# An antibody Fv against a helical face of a PIN-like protein

An arginine on a helix of the target, a DUF5615 family PIN-like protein, lay between the starting antibody's heavy-chain loops, with hydrophobic residues nearby and an asparagine just beyond.

Target: MTGLRLLADENIAAPLVHVLRRANIDVIYVAEIASGITDDEVLEKARREGRLLLTEDKDFGELVFRMKRDLPGVIMLRLPIAPVEIYRSYVLSVLERYADKFSGCYTVIEQKRVRFRPLPTAGNGEL

Starting Fv: VH: EVQLVESGGGLIQPGGSLRLSCAASGLTFSVLQQSWVRQAPGKGLEWVSVIGLLGNTNYADSVKGRFTISRDNSKNTLYLQMNSLRAEDTAVYYCARESYDDVSWGQGTLVTVSS VL: DIQMTQSPSSLSASVGDRVTITCQASQDVSLLVNWYQQKPGKAPKLLIYDSNILQTGVPSRFSGSGSGTDFTFTISSLQPEDIATYYCQQLEYQPITFGQGTRLEIK

Modelled complex:
């Protein structure tokens, strides 16, 4: 059974994390981790556990590219500012439709489209 | 209104197999997950299994490896395949369907595992 | 696994009484606690979801509160039709777990 496993950074709204968990999606939420954990420790946990990073912070997403880390993938939410009730069903439908396409990609979920860009391969980071 | 109807329960010997079905009818929107929950006679509710929006599944330890949850979205039906049944599996089995702001339950189907 | 410890296991009260039932989770489950009413021979009925949100059509005498590990379910003025067993359920983590139930009776 292919399971989507996520690490949501602290910029993701808590109500969205709860909806994802109610949909039986395995999500670790950074805001629930004890204080003192660094961004590097969060990224290492995502890599080691095979978790896709879920974020709304474009600077954090770009930082992942610059670090040349071997991450399973990144999902960036670029949606209008709104209560979670407005966009939660769209986000869940995108996750359902494209569940097999997120791995290895930097994915941007926008109001009207989903864009996929390949991440650098692990071989590049190894050398 | 969503209505859930379970079927497939009955009397079975230990080691036997049964397949439960849960047919949904009425308006069905935004289903987050679908579950089987059982209740042994005179006892509390026990979660058995779940299938989530993405088709990912999980099981209670007591049934893991013996029970399989599945669904057919075209028929709006949830299934529970129960193998290697034991006396302690005797219970009323409910299906439950969770949306964003509601949990719907069927009326249950009785499974009796007895020699 | 998260244990939901429900108290009391049984309760007798008079019509008009305020009734309080508690659940304690073995670890933080945020707000993801539901409360159910189950009458004999019937399926459970959702009364309250996400700790404190009253389901549509449920009388306002029912309420819930709490977050994290300590949750409370209250009937402000007990009615004869409230005789049932009540269950809490956490939905934050799998396996999903229920409290052991509280049987409510009228004196």
């Amino acid at each position: 059974m292919t399971g989507l496993r996520l690490l949501a950074d602290e910029n993701i709204a808590a109500p969205l994390v709860h909806v994802l968990r109610r949909a039986n999606i395995d999500v670790i939420y950074v805001a629930e981790i004890a204080s003192g954990i660094t961004d590097d420790e969060v990224l290492e946990k995502a890599r080691r556990e095979g978790r896709l990073l879920l974020t709304e912070d474009k600077d954090f997403g770009e930082l992942v590219f610059r670090m040349k880390r071997d991450l399973p993938g990144v999902i960036m939410l670029r949606l209008p500012i709104a209560p979670v009730e407005i966009y939660r069903s769209y986000v869940l439908s995108v996750l359902e439709r494209y569940a097999d396409k997120f791995s290895g990609c930097y994915t941007v979920i926008e109001q009207k489209r989903v864009r996929f860009r390949p991440l650098p391969t692990a071989g590049n980071g190894e050398l | 209104e969503v209505q859930l109807v379970e079927s497939g329960g009955g009397l079975i010997q230990p080691g036997g197999s049964l397949r439960l079905s849960c047919a949904a009818s009425g308006l069905t929107f935004s289903v987050l997950q679908q579950s089987w929950v059982r209740q042994a006679p005179g006892k509390g509710l026990e979660w058995v299994s779940v299938i989530g929006l993405l088709g990912n599944t999980n099981y209670a330890d007591s049934v893991k490896g013996r029970f399989t949850i599945s669904r057919d979205n075209s028929k709006n039906t949830l299934y529970l395949q129960m193998n290697s049944l034991r006396a302690e599996d005797t219970a009323v089995y409910y299906c439950a369907r969770e949306s964003y702001d509601d949990v719907s339950w069927g009326q249950g189907t009785l499974v009796t595992v007895s020699s | 696994d998260i244990q939901m410890t429900q108290s009391p296991s049984s309760l007798s009260a008079s019509v008009g009484d305020r009734v309080t039932i508690t659940c304690q989770a073995s670890q933080d489950v945020s707000l993801l606690v539901n409360w159910y009413q189950q009458k004999p021979g019937k399926a459970p009925k959702l009364l309250i979801y996400d700790s404190n949100i009253l389901q549509t059509g449920v009388p306002s005498r029912f309420s819930g509160s709490g977050s994290g590990t300590d949750f409370t379910f209250t009937i402000s003025s007990l009615q004869p039709e409230d005789i049932a067993t009540y269950y809490c359920q956490q939905l934050e983590y799998q396996p999903i777990t229920f409290g052991q139930g509280t049987r409510l009776e009228i004196k």

All structures and binding effects here were computed, and none was tested experimentally. Numbering is sequential along each chain. Antibody residues are marked HC (heavy chain) or LC (light chain); unmarked residues, such as that arginine, R22, are the target's. Each variant was built on the best design so far, the parent sequence.

## Variant 1

The substitutions were L to P at HC position 32, S to N at HC 99 and L to R at LC 32. HC L32 had rested against R22 and A23, the HC S99 backbone had hydrogen-bonded to R22, and LC L32 had touched H18.

The predicted interaction lost much of the parent's strength. No reliable pose emerged. Proline may have distorted CDR-H1, or arginine suited this basic surface poorly.

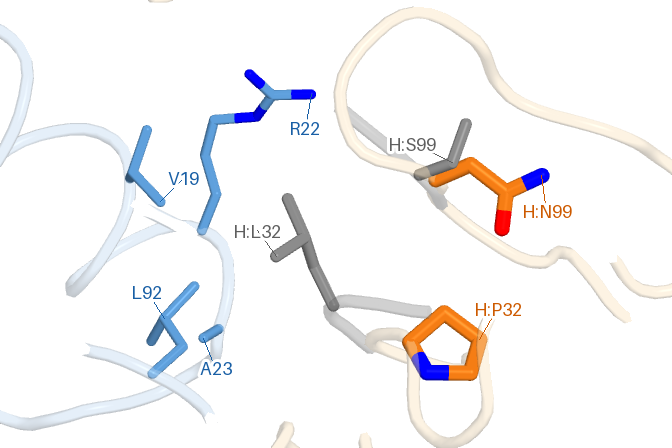
HC L32P and S99N overlaid on the parent pose near V19, R22, A23 and L92, with old side chains gray, new ones orange and target residues blue. The close-ups each come from a single predicted structure, whose polar contacts are dashed; a bond that most other predictions lack is treated as absent in the text.

## Variant 2

Here the substitutions were L to I at HC position 32, Y to R at HC 100 and S to G at LC 30. HC L32 had contacted R22 and A23, HC Y100 had lain against V19, R88, S89 and L92, and LC S30 had hydrogen-bonded to H18.

Compared with the parent, the binder showed a large loss of predicted affinity and could not be placed confidently. Trading an aromatic ring for a positive charge beside R88 was one plausible cause.

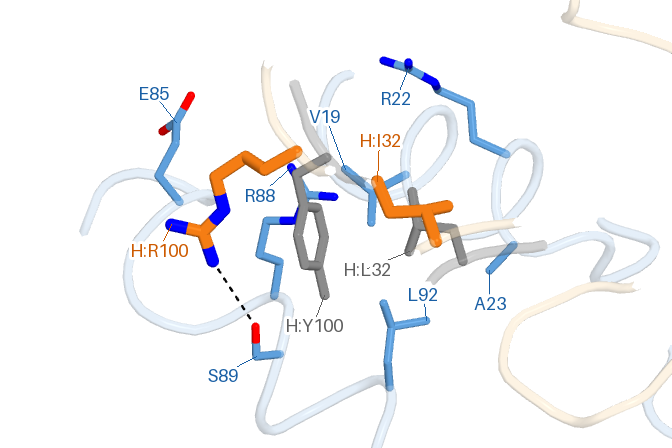
HC Y100R and L32I near V19, R22, A23, R88 and L92.

## Variant 3

The sole substitution was G to L at HC position 55, in CDR-H2, where glycine had made no consistent target contact.

Once it was introduced, the Fv became a much weaker binder in the model, with no trustworthy pose. The loop may have needed backbone angles that only glycine adopts easily, or lacked room for a side chain.

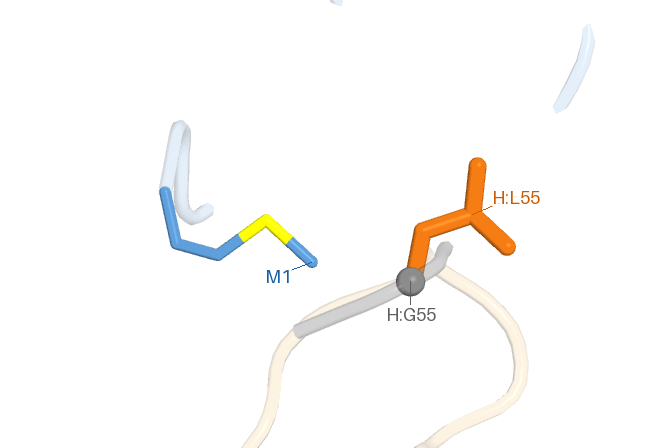
HC G55L overlaid on the parent pose near M1.

## Variant 4

This variant combined Q to A at HC position 33, N to Q at HC 56 and L to Y at LC 91. HC Q33 had grazed R22, A23 and N24, HC N56 had hydrogen-bonded to N24, and LC L91 had made no lasting contact.

With these introduced, we saw much tighter predicted binding, and this became the parent sequence. HC Q56 hydrogen-bonded to the backbone of A23 and N24 and reached I25, while LC Y91 packed against R22. HC A33 only brushed R22, but HC V50 now met N24 and HC L53 leaned on A23. The fit seemed closer, though no single substitution could be credited.

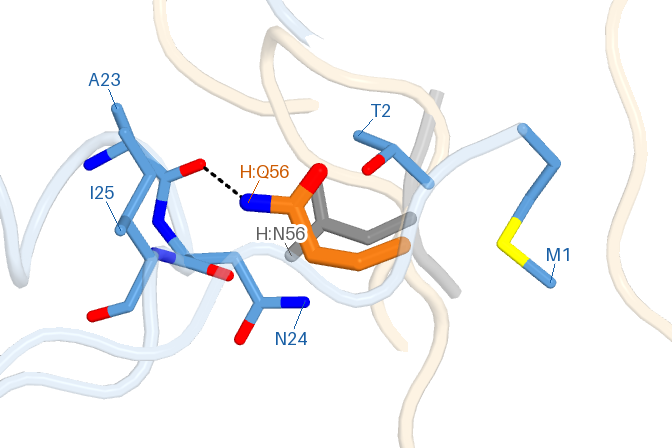
HC N56Q near A23, N24 and I25.

## Variant 5

Next came L to G at HC position 53 and S to N at LC 30. HC L53 had packed against A23, L92 and E96, with a main-chain hydrogen bond to A23; LC S30 had only skimmed H18.

The modelled interaction was far weaker than the parent's, and its geometry uncertain. Removing the leucine's hydrophobic bulk seemed the likelier cause.

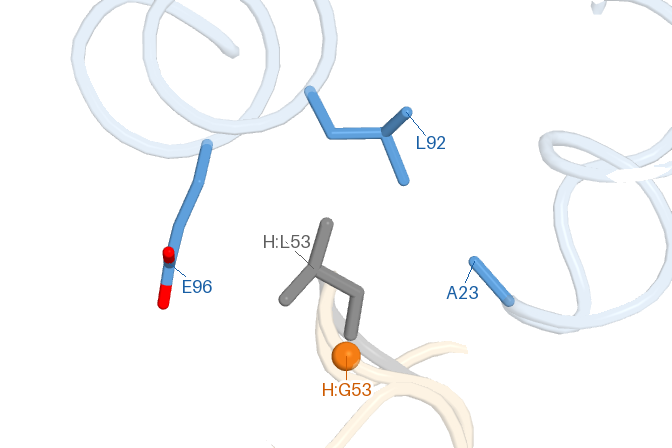
HC L53G overlaid on the parent pose near A23, L92 and E96.

## Variant 6

CDR-H2 received L to S at HC position 53, L to I at HC 54 and G to V at HC 55. The first leucine had covered A23, L92 and E96, and the second L4, I25 and E96; the glycine had no regular partner.

Relative to the parent, computed affinity fell steeply, and no dependable pose was found. Losing HC L53 or G55 could each have contributed, leaving the isoleucine's effect unknown.

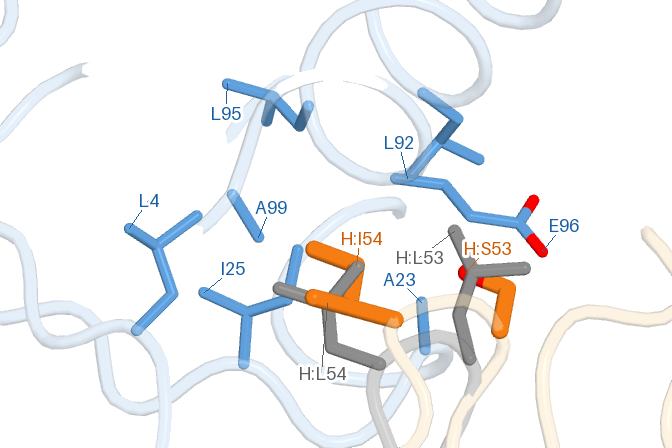
HC L54I and L53S near L4, A23, I25, L92 and E96.

## Variant 7

The substitution was L to F at HC position 53, where leucine had sat against A23, L92 and E96.

With it, the Fv became a weaker predicted binder. Phenylalanine kept those contacts, but HC Q56 lost its packing on N24 and its bonds to the A23 and N24 backbone, bonding to the L4 backbone instead. The larger ring may have shifted the loop.

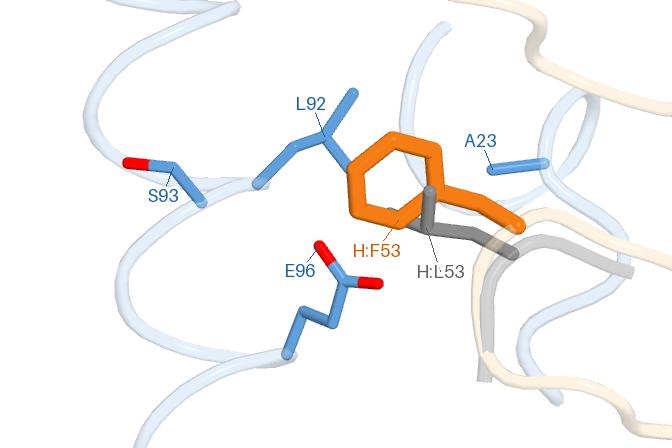
HC L53F near A23, L92 and E96.

## Variant 8

Both substitutions replaced glutamates: E to T at HC position 98 and E to Y at LC 92. HC E98 had formed a salt bridge with R22; LC E92 had formed one with R21, close to the like-charged E32.

On introducing them, we saw tighter modelled binding, and both were carried forward. HC T98 still touched R22, whose salt bridge passed to LC D50. LC Y92 lay against R21 and E32 and hydrogen-bonded to E32. LC Y91 gained packing on R21 and a hydrogen bond to R22, though HC S99 lost its bond to R22 and HC Q56 left I25. Relief of repulsion near E32 probably helped.

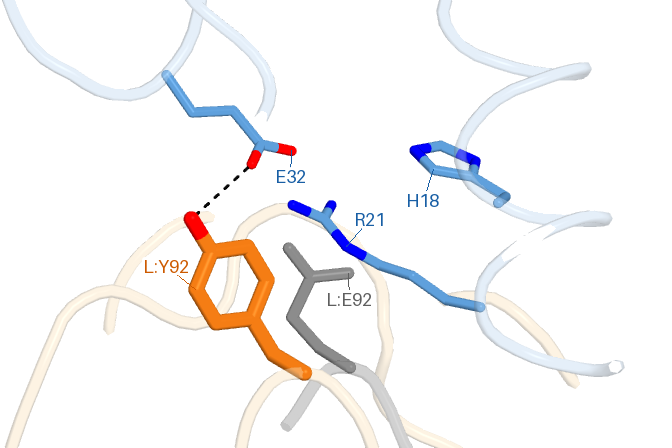
LC E92Y near H18, R21 and E32.

## Variant 9

This variant carried L to F at HC position 54, L to G at LC 31 and Y to I at LC framework position 49. HC L54 had contacted L4, I25 and E96, LC L31 had rested on H18, and LC Y49 had grazed R22.

The predicted interaction lost strength against the parent. HC F54 additionally reached L95 and LC I49 packed against R22, but LC G31 left H18. That loss may have outweighed the additions.

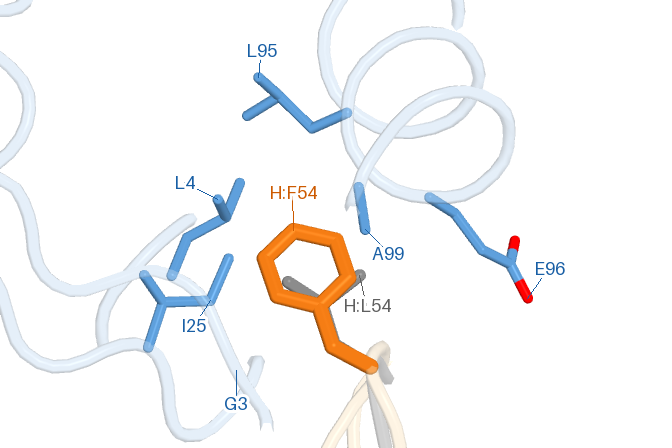
HC L54F near L4, I25, L95 and E96.

## Variant 10

The substitutions were N to F at HC position 58 and L to I at LC 31. The asparagine had hydrogen-bonded to N24, and the leucine had contacted H18.

Against the parent, the binder showed lower computed affinity. LC I31 stayed on H18, but HC F58 scarcely reached N24, and the HC Q56 backbone lost its bond there. Weaker hydrogen bonding around N24 was the likelier explanation.

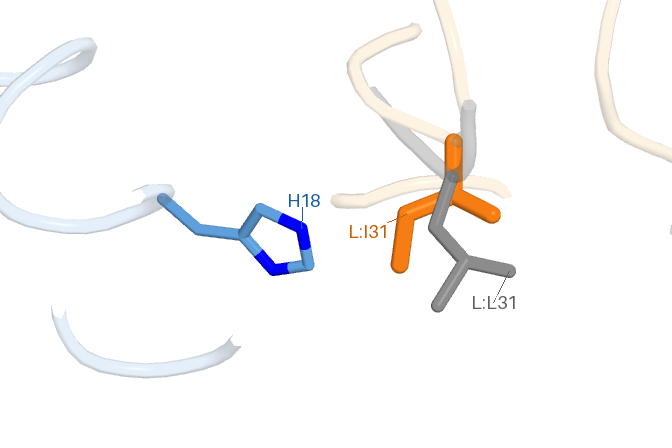
LC L31I beside H18.

## Variant 11

L to I at HC position 32 now came alone, replacing the leucine against R22 and A23.

The Fv became neither a tighter nor a weaker predicted binder, and the parent was retained. Isoleucine kept those contacts and added L92, while HC L53 lost its packing on A23. This tolerance suggested that variant 2 had suffered from its other substitutions.

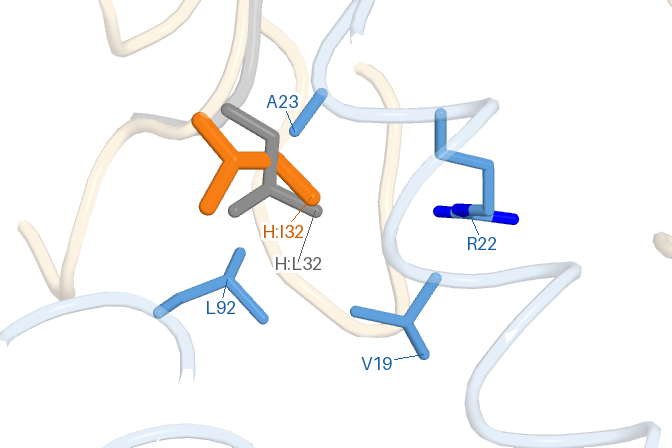
HC L32I near V19, R22, A23 and L92.

## Variant 12

The light chain received D to S at position 50 and Y to G at position 91. LC D50 had been salt-bridged to R22, while LC Y91 had packed against R21 and R22 and hydrogen-bonded to the latter.

With these in place, we saw looser predicted binding. Neither new residue held the target, and a new hydrogen bond from LC Y92 to R21 apparently could not compensate.

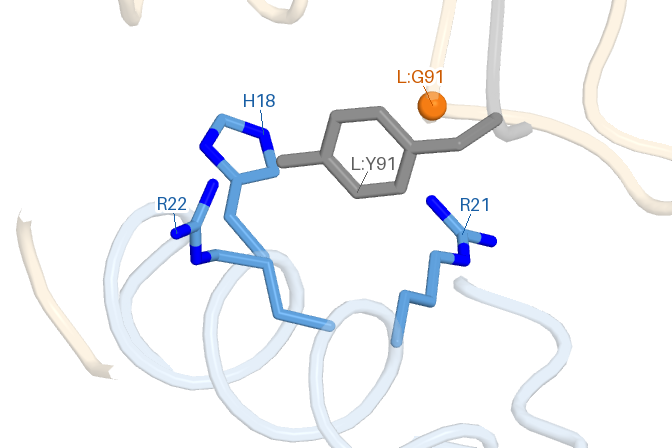
LC Y91G near H18, R21 and R22.

## Variant 13

The substitution was Q to K at LC position 94, where the CDR-L3 glutamine had hydrogen-bonded to N24.

The modelled interaction gained strength, making this the parent sequence. Lysine also bonded to N24, while HC Q56 lost its packing on N24 and its bond to the A23 backbone. These contacts did not explain the gain.

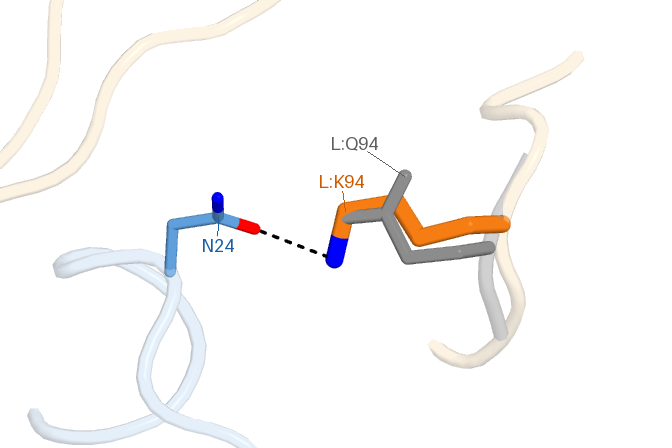
LC Q94K beside N24.

## Variant 14

This variant combined L to M at HC position 54, Y to F at HC 100 and K to D at LC 94. The leucine had contacted L4, I25 and E96, the tyrosine V19, R22, R88 and S89, and the lysine N24.

Compared with the parent, predicted affinity dropped sharply. HC M54 and F100 kept their contacts and added L95 and L92, respectively, whereas LC D94 hardly reached N24. The shorter, oppositely charged aspartate was a suspect, but was never tried alone.

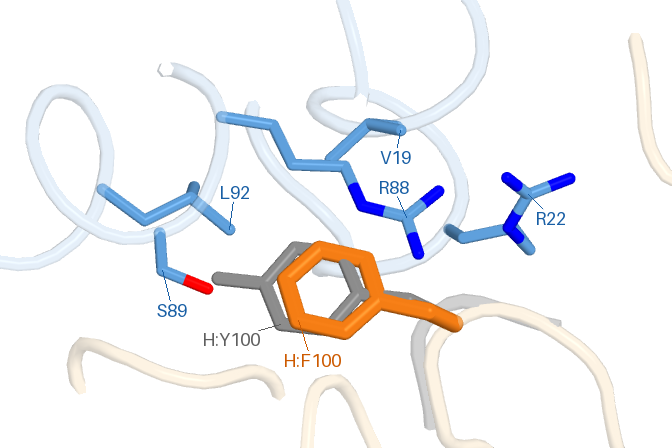
HC Y100F near V19, R22, R88, S89 and L92.

## Variant 15

The substitutions were T to M at HC position 98, which had packed against R22, and K to A at LC 94, which had bonded to N24.

Once they were made, the Fv became a weaker binder in the model. HC M98 only brushed R22, LC A94 made no consistent contact, and LC L31 left H18. Any of these losses could have contributed.

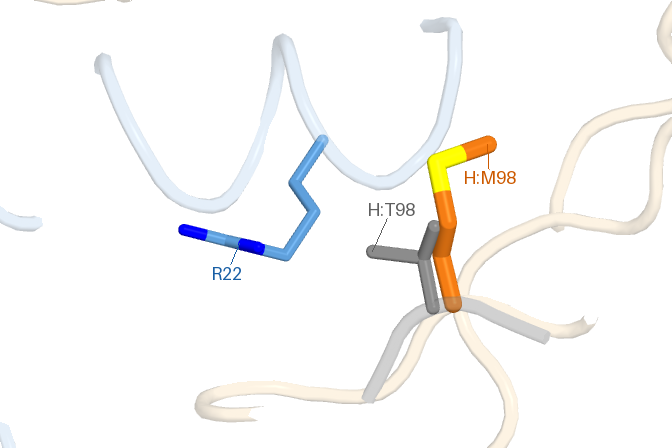
HC T98M beside R22.

## Variant 16

The substitution was Y to D at LC position 92, where tyrosine had lain against R21 and hydrogen-bonded to E32.

On introducing it, we saw looser computed binding. Aspartate formed a salt bridge with R21 but sat near E32, as the original glutamate had, and LC Y91 lost its packing on R21. The bridge apparently did not repay the repulsion and lost packing.

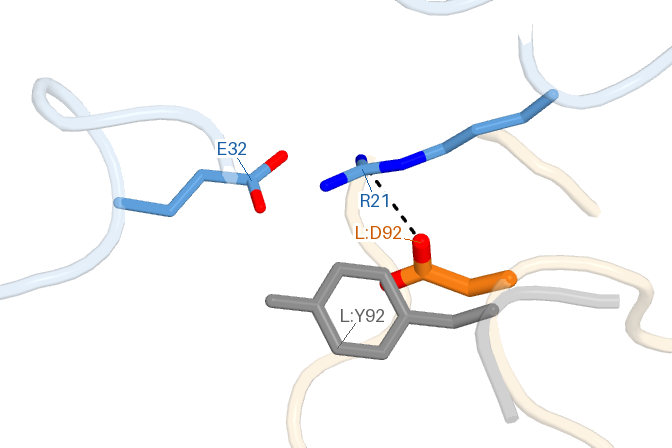
LC Y92D near R21 and E32.

## The resulting design

Variant 13 was the best overall, with a confidently modelled interface and much stronger predicted binding than the start. It carried HC A33, Q56 and T98 and LC Y91, Y92 and K94.

Sequence: VH: EVQLVESGGGLIQPGGSLRLSCAASGLTFSVLAQSWVRQAPGKGLEWVSVIGLLGQTNYADSVKGRFTISRDNSKNTLYLQMNSLRAEDTAVYYCARTSYDDVSWGQGTLVTVSS VL: DIQMTQSPSSLSASVGDRVTITCQASQDVSLLVNWYQQKPGKAPKLLIYDSNILQTGVPSRFSGSGSGTDFTFTISSLQPEDIATYYCQQYYYKPITFGQGTRLEIK

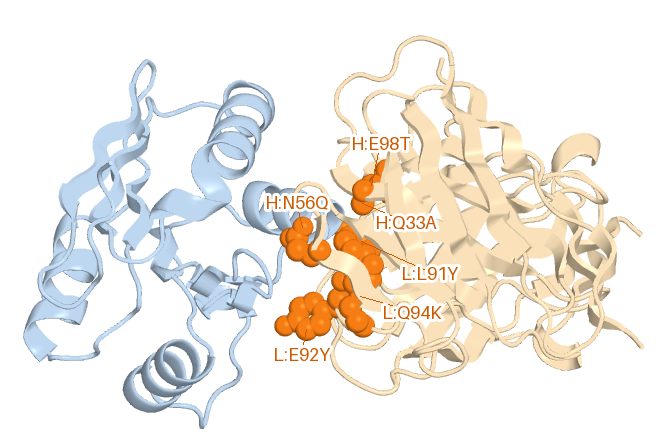
The final complex, with the target pale blue, the binder pale orange and substituted side chains as orange spheres.

## What the target wanted

The predictions favored surrounding R22 with an acid at LC 50, tyrosine at LC 91, a compact threonine at HC 98 and leucine or isoleucine at HC 32. Between R21 and E32, they preferred tyrosine at LC 92 to an acid. Around N24, they favored hydrogen-bonding side chains: HC Q56, HC N58 and LC K94.

The best models also kept HC L53 and L54 on the patch around L4, A23, I25 and L92, HC Y100 against V19 and R88, HC D101 salt-bridged to R88, and LC L31 and L32 on H18. They argued against replacing HC G55, resizing HC L53 or removing the hydrogen bonds to N24, although several of these preferences rested on combined substitutions.